User: The target is a SnoaL-like domain-containing protein: MTDPVEVVDAYFAGVTAADPQAVADLFAADAVLQNAAGTLTGADAIRRMYENGLAPGAMKPNPKLLVVDGENVAVEIDLIANGSAVALADFFTIRNGKIERLAIYSLTPTDGRLFDKVGVDPDAA

The starting nanobody, numbered sequentially along its chain, is: EVQLVESGGGVVQPGGSLRLSCAASGFTFSDYSMYWYRQAAGIERELIAYIGRSGHTIYVDSVKGRFTISRDNSENTMYLQMNSLRAEDTGLYYCARSLISSRGRVYNLNPPLHWGQGTLVTVSS

The two are predicted to dock like this:
């Protein structure tokens, strides 16, 4: 799977299915995930973050506007996260069919945390 | 005009099997990711399976090992093979197409997912 649009479709399908391994498999081994809470590096750290954050029915992403330019995909999203509405934009950089970087931006005001476990290092004290 | 037509639903006993079909027209089928959703009475439609244009698949936990999604691009048709059916599998089954194709710069402003009319599956003794 090398098509950036297919990778993004699979990402949202994996999040909706609450399948952390399916989501993590889309990331490059040295991929970077960024949000307002910080930066995670590596597919294994990203997998552990999704394992902590994904439960059945917990995440209902509704992607809306997609903008595709080569290896880059930007997506506006209405997300229901644990019953709360969040408006997001995701910027994917995809090379060789793997996500190398995902940056998550929020229109929803927060105290610096967008989602409970997304973007938080699961091993941090 | 995008059209998706589900068929193959029916009444089966627990442990039985059914094969659902989704016939697609009005778009280049091979360019899109495809989905199966189901809707039990009084519940929102839920994703059950995804298939990308490359054949990459994702399933929700409740159907893993029992259901198989597949596609035949030469016939513009997607399938759902359902084995070991259970009472909780009862519902209306819908196929859906992804928002944008992989071939173009598609600037979509919040279009609805394209849905079929649904096919009823009833699992009862």
């Amino acid at each position: 799977m090398t098509d950036p649009v297919e990778v993004v479709d699979a990402y949202f399908a994996g999040v909706t299915a609450a399948d952390p391994q399916a989501v993590a498999d889309l990331f490059a081994a040295d991929a970077v995930l960024q949000n307002a809470a910080g930066t995670l590096t590596g597919a294994d750290a990203i997998r552990r973050m999704y394992e902590n954050g994904l439960a059945p029915g917990a995440m209902k992403p509704n992607p809306k506007l997609l903008v595709v330019d080569g290896e880059n995909v930007a997506v506006e999203i209405d997300l229901i996260a644990n019953g709360s509405a969040v408006a997001l934009a995701d910027f994917f950089t995809i090379r060789n069919g793997k996500i190398e970087r995902l940056a998550i931006y929020s229109l929803t005001p927060t105290d610096g945390r967008l989602f409970d476990k997304v973007g938080v290092d699961p091993d941090a004290a | 005009e995008v059209q998706l037509v589900e068929s193959g639903g029916g009444v089966v006993q627990p442990g039985g099997s059914l094969r659902l079909s989704c016939a697609a027209s009005g778009f280049t089928f091979s360019d899109y990711s495809m989905y199966w959703y189901r809707q039990a009475a009084g519940i929102e439609r839920e994703l059950i399976a995804y298939i990308g244009r490359s054949g990459h698949t994702i399933y929700v936990d409740s159907v893993k090992g029992r259901f198989t999604i597949s596609r035949d691009n030469s016939e513009n048709t997607m399938y759902l093979q359902m084995n070991s059916l259970r009472a909780e599998d009862t519902g209306l089954y819908y196929c859906a197409r992804s928002l944008i194709s992989s071939r173009g710069r598609v600037y979509n402003l919040n279009p609805p997912l394209h849905w079929g009319q649904g096919t009823l599956v009833t699992v009862s003794s």

Expert: All structures and binding effects here come from computation rather than measurement.

User: What is the expected affinity change for the binder's Y59V variant?

Expert: An increase. In CDR2, Y59 only grazes target A17 and D19, and valine keeps just the light touch on D19, so the contacts don't explain the gain. This variant becomes the template, the best design so far, on which new mutations are made.

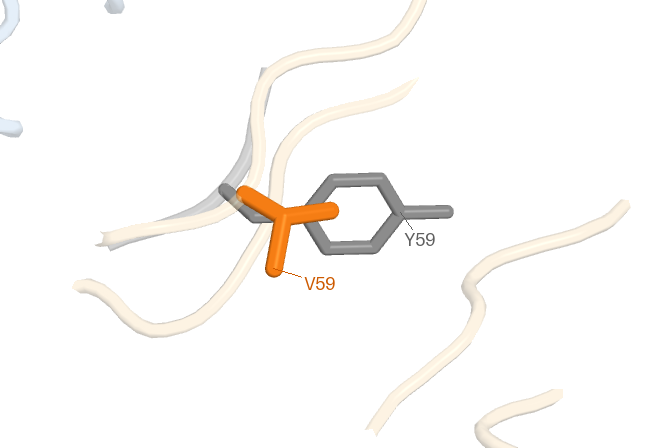
Y59V, with the old side chain gray and the new one orange; target residues, blue in close-ups, are too distant to appear here. Only one of the repeated predictions is pictured each time, with dashes for its possible hydrogen bonds; the text follows the consensus of the predictions, so the two can differ.

User: What's the predicted effect of I100M with S102K on binding?

Expert: Negative. In CDR3, I100 rests against target V5, D9 and L66, whereas methionine only brushes V5. K102 loses serine's faint contact with target D3. Poorer packing is a plausible cause, but neither mutation is tested alone. The template stays.

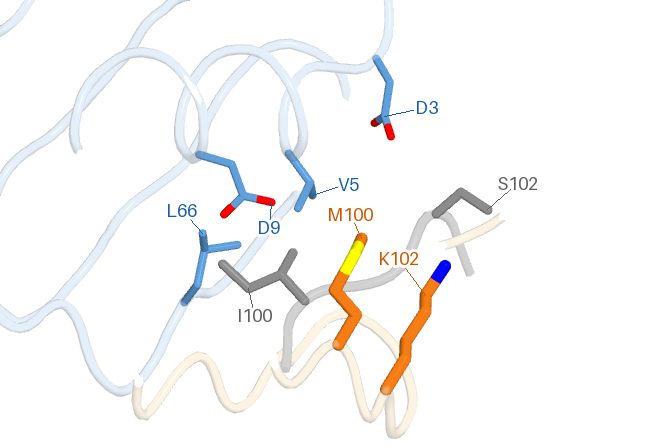
I100M and S102K, with target D3, V5, D9 and L66.

User: What does S33M do to the modelled affinity?

Expert: Lowers it. S33 in CDR1 hydrogen-bonds to target D9. Methionine instead lies against target E6 and D9, and a greasy side chain probably suits those carboxylates less well, even though binder Y35 picks up a bond to D9. S33 stays.

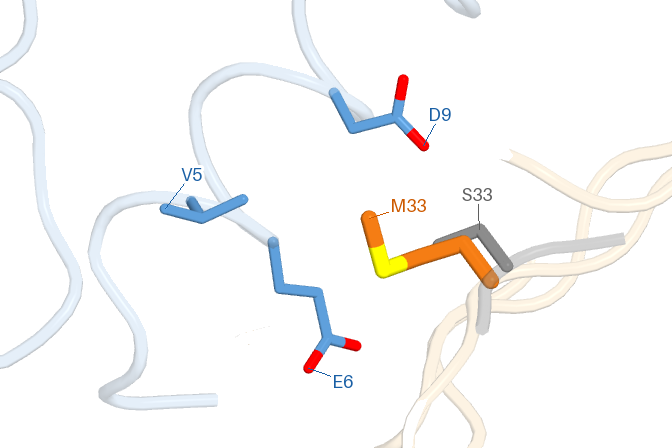
S33M, with target V5, E6 and D9.

User: Say whether S101D is predicted to hurt or help binding.

Expert: It helps. S101 in CDR3 has no stable target contact, and aspartate only skims target V5. Nearby, binder I100 gains packing with target P63, and binder V106 with target K64 and L65, while binder L47, S54 and I58 lose some. The benefit may be indirect, through how the loop sits. D101 joins the template.

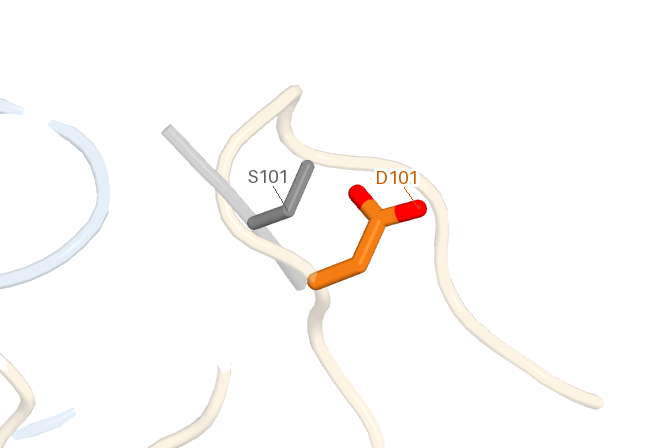
S101D, with no target residue near enough to draw.

User: What affinity change is expected from V59Y with S98G?

Expert: An increase. Position 59 returns to tyrosine, lightly touching target A17 and D19. G98 in CDR3 gives up serine's hydrogen bond to target D9, but binder Y50 gains one to it, and binder Y35 and I58 gain packing with target A13 and A10, respectively. Glycine may let its neighbours settle, though the pair shares the credit. Both are carried forward.

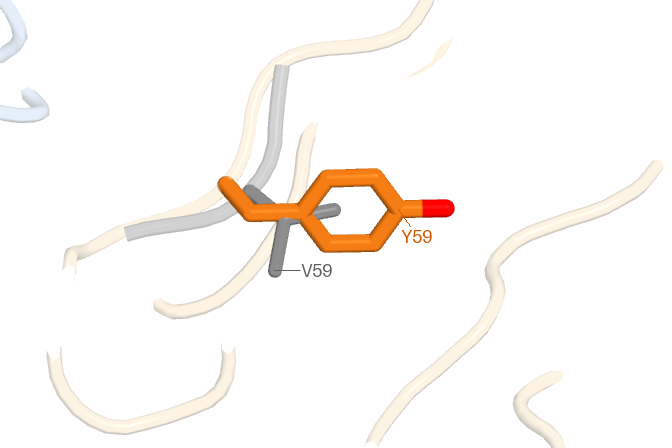
V59Y, with no target residue in drawing range.

User: What's the computed effect of G52H on binding?

Expert: Negative, and strongly so. G52 in CDR2 sits just within reach of target E6. With histidine, the complex cannot be placed reliably, so there are no new contacts to interpret. There may simply be no room for a ring. The template keeps glycine.

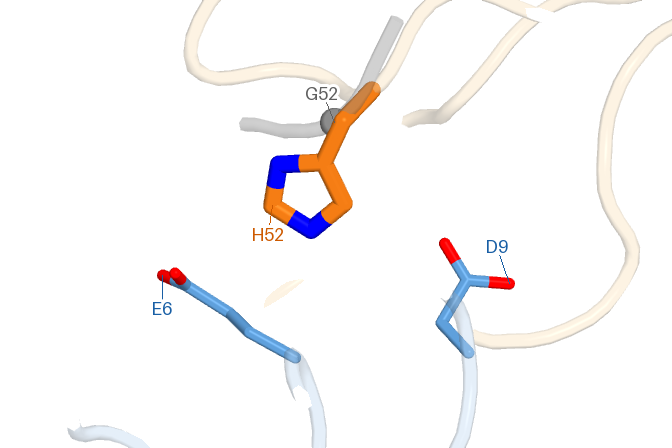
G52H, with target E6 and D9.

User: What does L109W do to the predicted affinity?

Expert: Nothing meaningful; it holds steady. L109 in CDR3 grazes target K64, and tryptophan grazes target N62 instead. The position seems too peripheral for the extra bulk to matter. The template is unchanged.

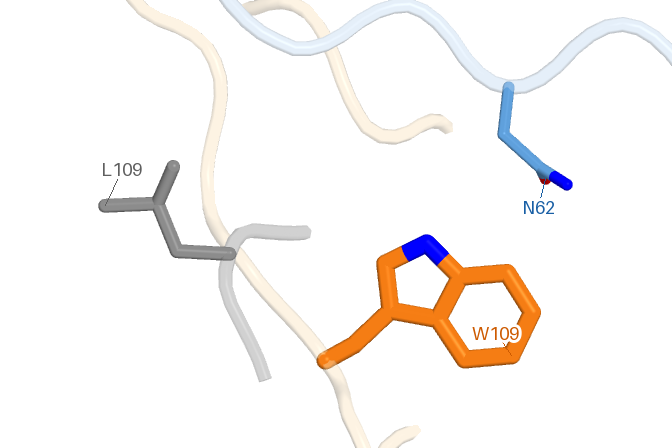
L109W near target N62, with the old binder laid onto the new pose.

User: Does R53Y with S54Y hurt or help modelled binding?

Expert: It hurts. In CDR2, R53 forms a salt bridge with target D3, and both R53 and S54 hydrogen-bond to target E6. The tyrosines offer only packing: Y53 against target V5, E6 and D9, and Y54 against E6. This acidic patch seems to prefer polar partners to aromatic bulk, though the blame can't be divided. Neither is kept.

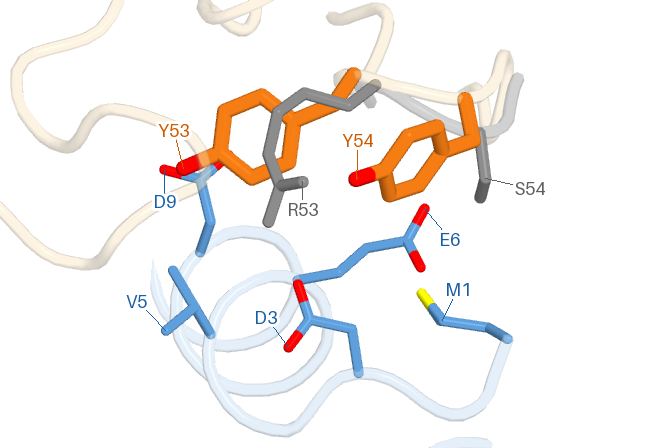
R53Y and S54Y, with target M1, D3, V5, E6 and D9.

User: What is the expected affinity change for Y35M?

Expert: None to speak of. Y35 in CDR1 leans on target A13, while methionine makes no lasting contact, suggesting that this packing is dispensable. The template keeps Y35.

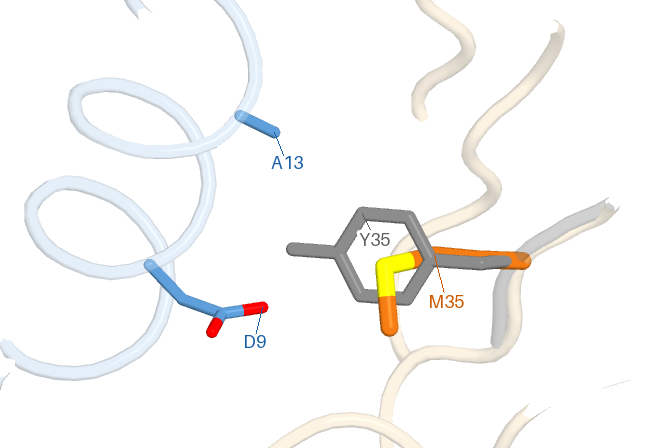
Y35M, with target D9 and A13.

User: What's the predicted effect of Y50N on binding?

Expert: Negative, by a wide margin. Y50 in CDR2 hydrogen-bonds to target D9 and lays its ring across D9, A10 and A13. Asparagine retains only A13, and binder I58 loses target A22. The shorter side chain probably cannot both cover the helix and reach the carboxylate. Y50 stays.

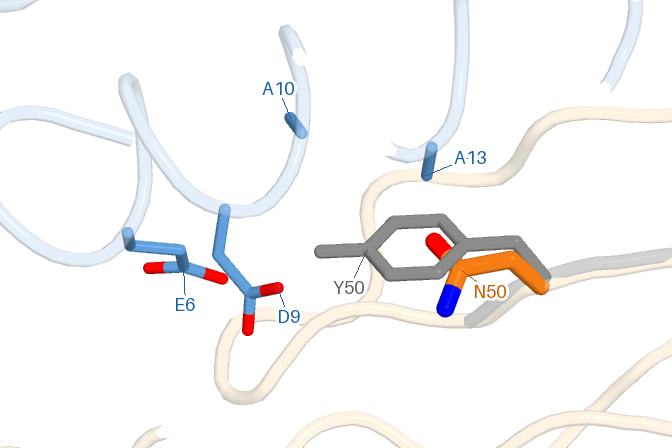
Y50N, with target E6, D9, A10 and A13.

User: What does D101T do to the computed affinity?

Expert: Lowers it sharply. Either residue merely skims target V5, but with threonine, binder I100 loses target P63 and binder V106 loses target L65. Both contacts arrive with S101D, which supports the idea that aspartate helps position CDR3. D101 stays.

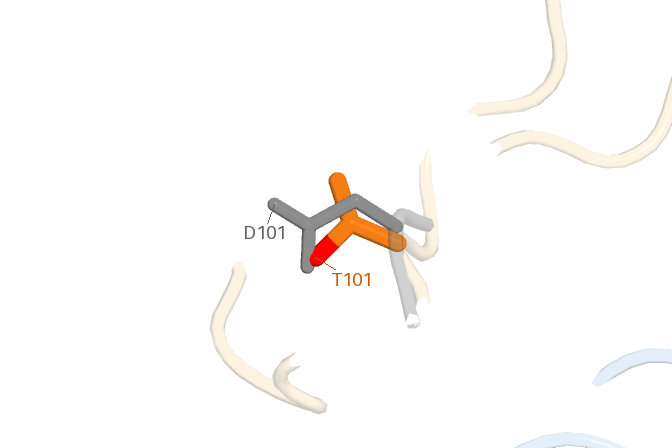
D101T, with no target residue close enough to show.

User: Say whether S54K is expected to hurt or help binding.

Expert: It hurts. Lysine keeps the backbone hydrogen bond to target E6 but loses the one from serine's hydroxyl, and binder R53 loses its own backbone bond to E6. A positive charge apparently doesn't replace that short-range fit. The template keeps serine.

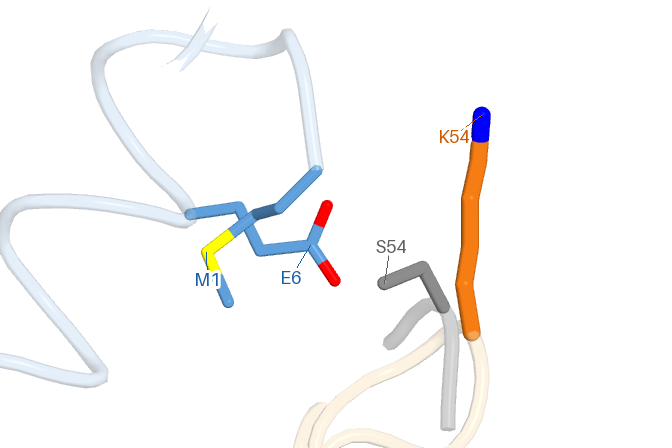
S54K, with target M1 and E6.

User: What affinity change is expected for S54R?

Expert: A decrease. Arginine keeps the backbone bond and trades serine's hydroxyl bond for packing and a salt bridge with target E6. Binder R53, however, loses its backbone bond and packing there. As with lysine, a long side chain seems to disturb the loop's hold on E6. S54 stays.

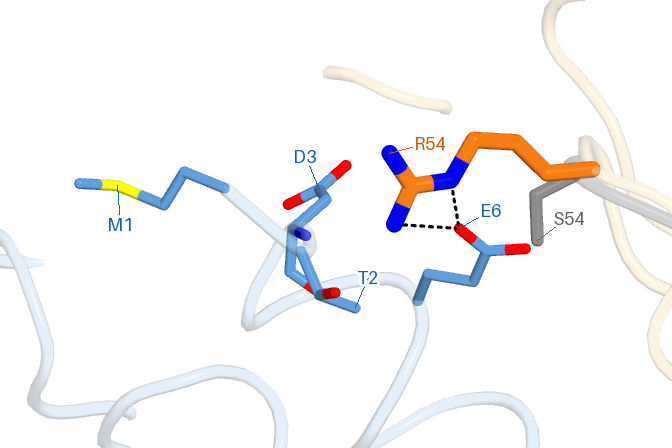
S54R, with target M1, T2, D3 and E6.

User: What's the modelled effect of I100H with V106W on binding?

Expert: Negative, heavily. In CDR3, I100 nestles against target P63 and L66, and V106 against target K64 and L65. Histidine only brushes target V5, and tryptophan target L66. This strand appears to favor compact aliphatic side chains, though the two effects aren't separated. Both mutations are dropped.

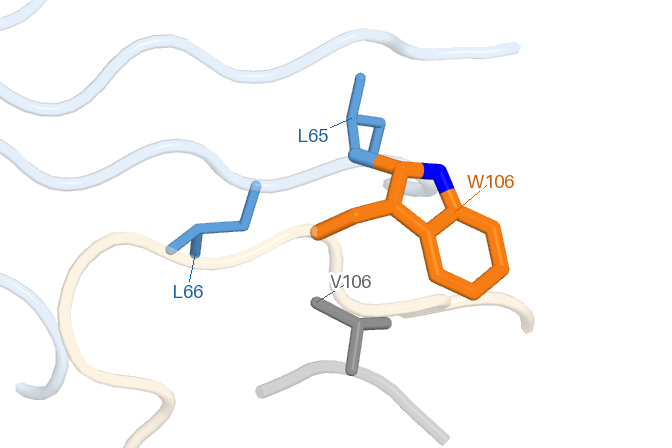
V106W near target L65 and L66, with the old binder laid onto the new pose.

User: What does D101F do to the predicted affinity?

Expert: Lowers it. Phenylalanine, like aspartate, hardly reaches target V5. Binder R105 gains a backbone hydrogen bond with target V68 and a salt bridge with target D69, but binder I100 loses target P63 and L66. The new contacts apparently don't repay the lost packing. The template stands.

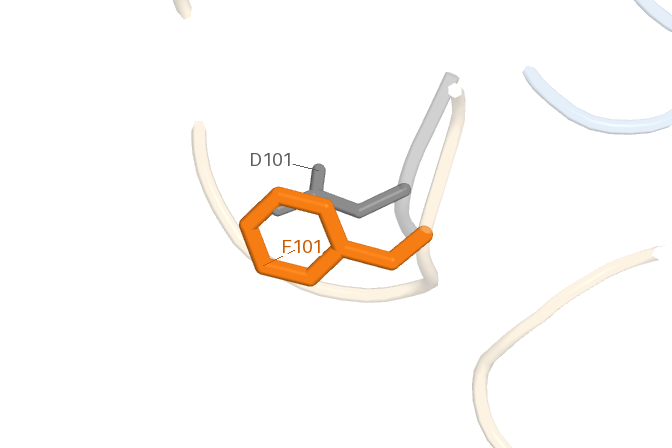
D101F, with no target residue near enough to appear.

User: Does I58T with Y59A hurt or help computed binding?

Expert: It hurts badly. I58 in CDR2 covers target A10, A13, G14 and A22, whereas threonine covers only A13 and G14. A59 keeps tyrosine's marginal contacts with target A17 and D19. Lost hydrophobic coverage is a likely reason, but I58T isn't tested alone. Neither is carried forward.

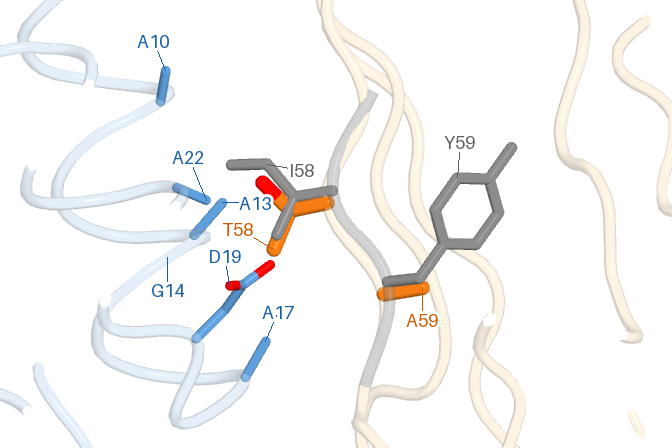
I58T and Y59A, with target A10, A13, G14, A17, D19 and A22.

User: What is the expected affinity change for L99N with N108P?

Expert: None to speak of. In CDR3, position 99 touches the target only lightly either way. Proline removes N108's hydrogen bonds to target N62 and the P63 backbone. Meanwhile, binder I100 trades target P63 for D9, and binder V106 gains target P63 and L66, so gains may offset losses. The template is unchanged.

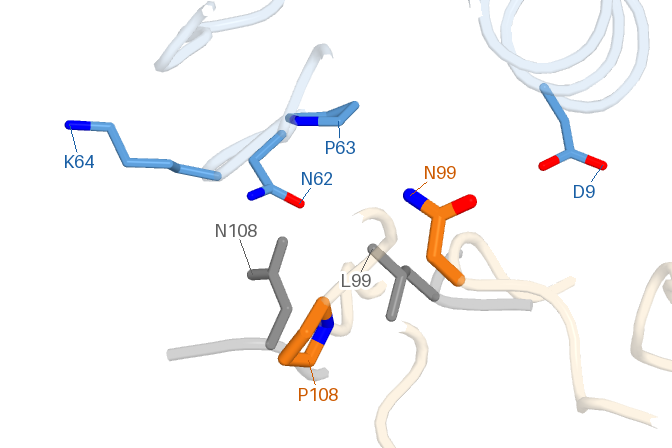
L99N and N108P, with target D9, N62, P63 and K64.

User: Which design is best overall?

Expert: The template carrying S98G and S101D, with Y59 restored, which is predicted to bind far better than the starting nanobody: EVQLVESGGGVVQPGGSLRLSCAASGFTFSDYSMYWYRQAAGIERELIAYIGRSGHTIYVDSVKGRFTISRDNSENTMYLQMNSLRAEDTGLYYCARGLIDSRGRVYNLNPPLHWGQGTLVTVSS

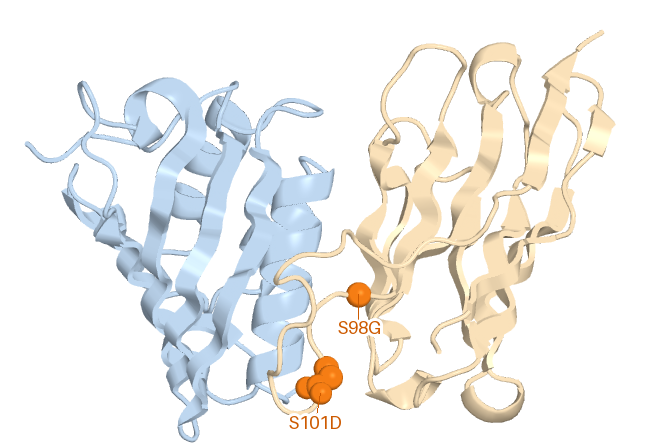
The final complex, with the target pale blue, the binder pale orange and side chains that differ from the start as orange spheres.

User: What does this target want from a binder?

Expert: The predictions favor closely fitting polar partners for its acidic residues: binder R53 for target D3, a small hydroxyl at binder S54 for target E6, and binder S33 and Y50 for target D9. The alanine-rich target surface around A10, A13 and A22 favors hydrophobic cover from binder Y50 and I58. Binder E44 and K64 form salt bridges with target K60 and D19, respectively, though no variant tests them.

Along the target strand from P63 to L66, the predictions favor branched aliphatic side chains at binder 100 and 106, with aspartate at 101 apparently supporting the loop. Binder G98 belongs to a favorable pair of mutations, while positions 35, 99, 108 and 109 tolerate the changes tried.

On the binder, they argue against bulk at 52, long side chains at 33 or 54, shortening Y50 and replacing D101. Paired mutations also caution against a smaller polar residue at 58 and rings at 100 and 106. Even a new salt bridge can accompany weaker predicted binding when neighbouring hydrogen bonds or packing are lost.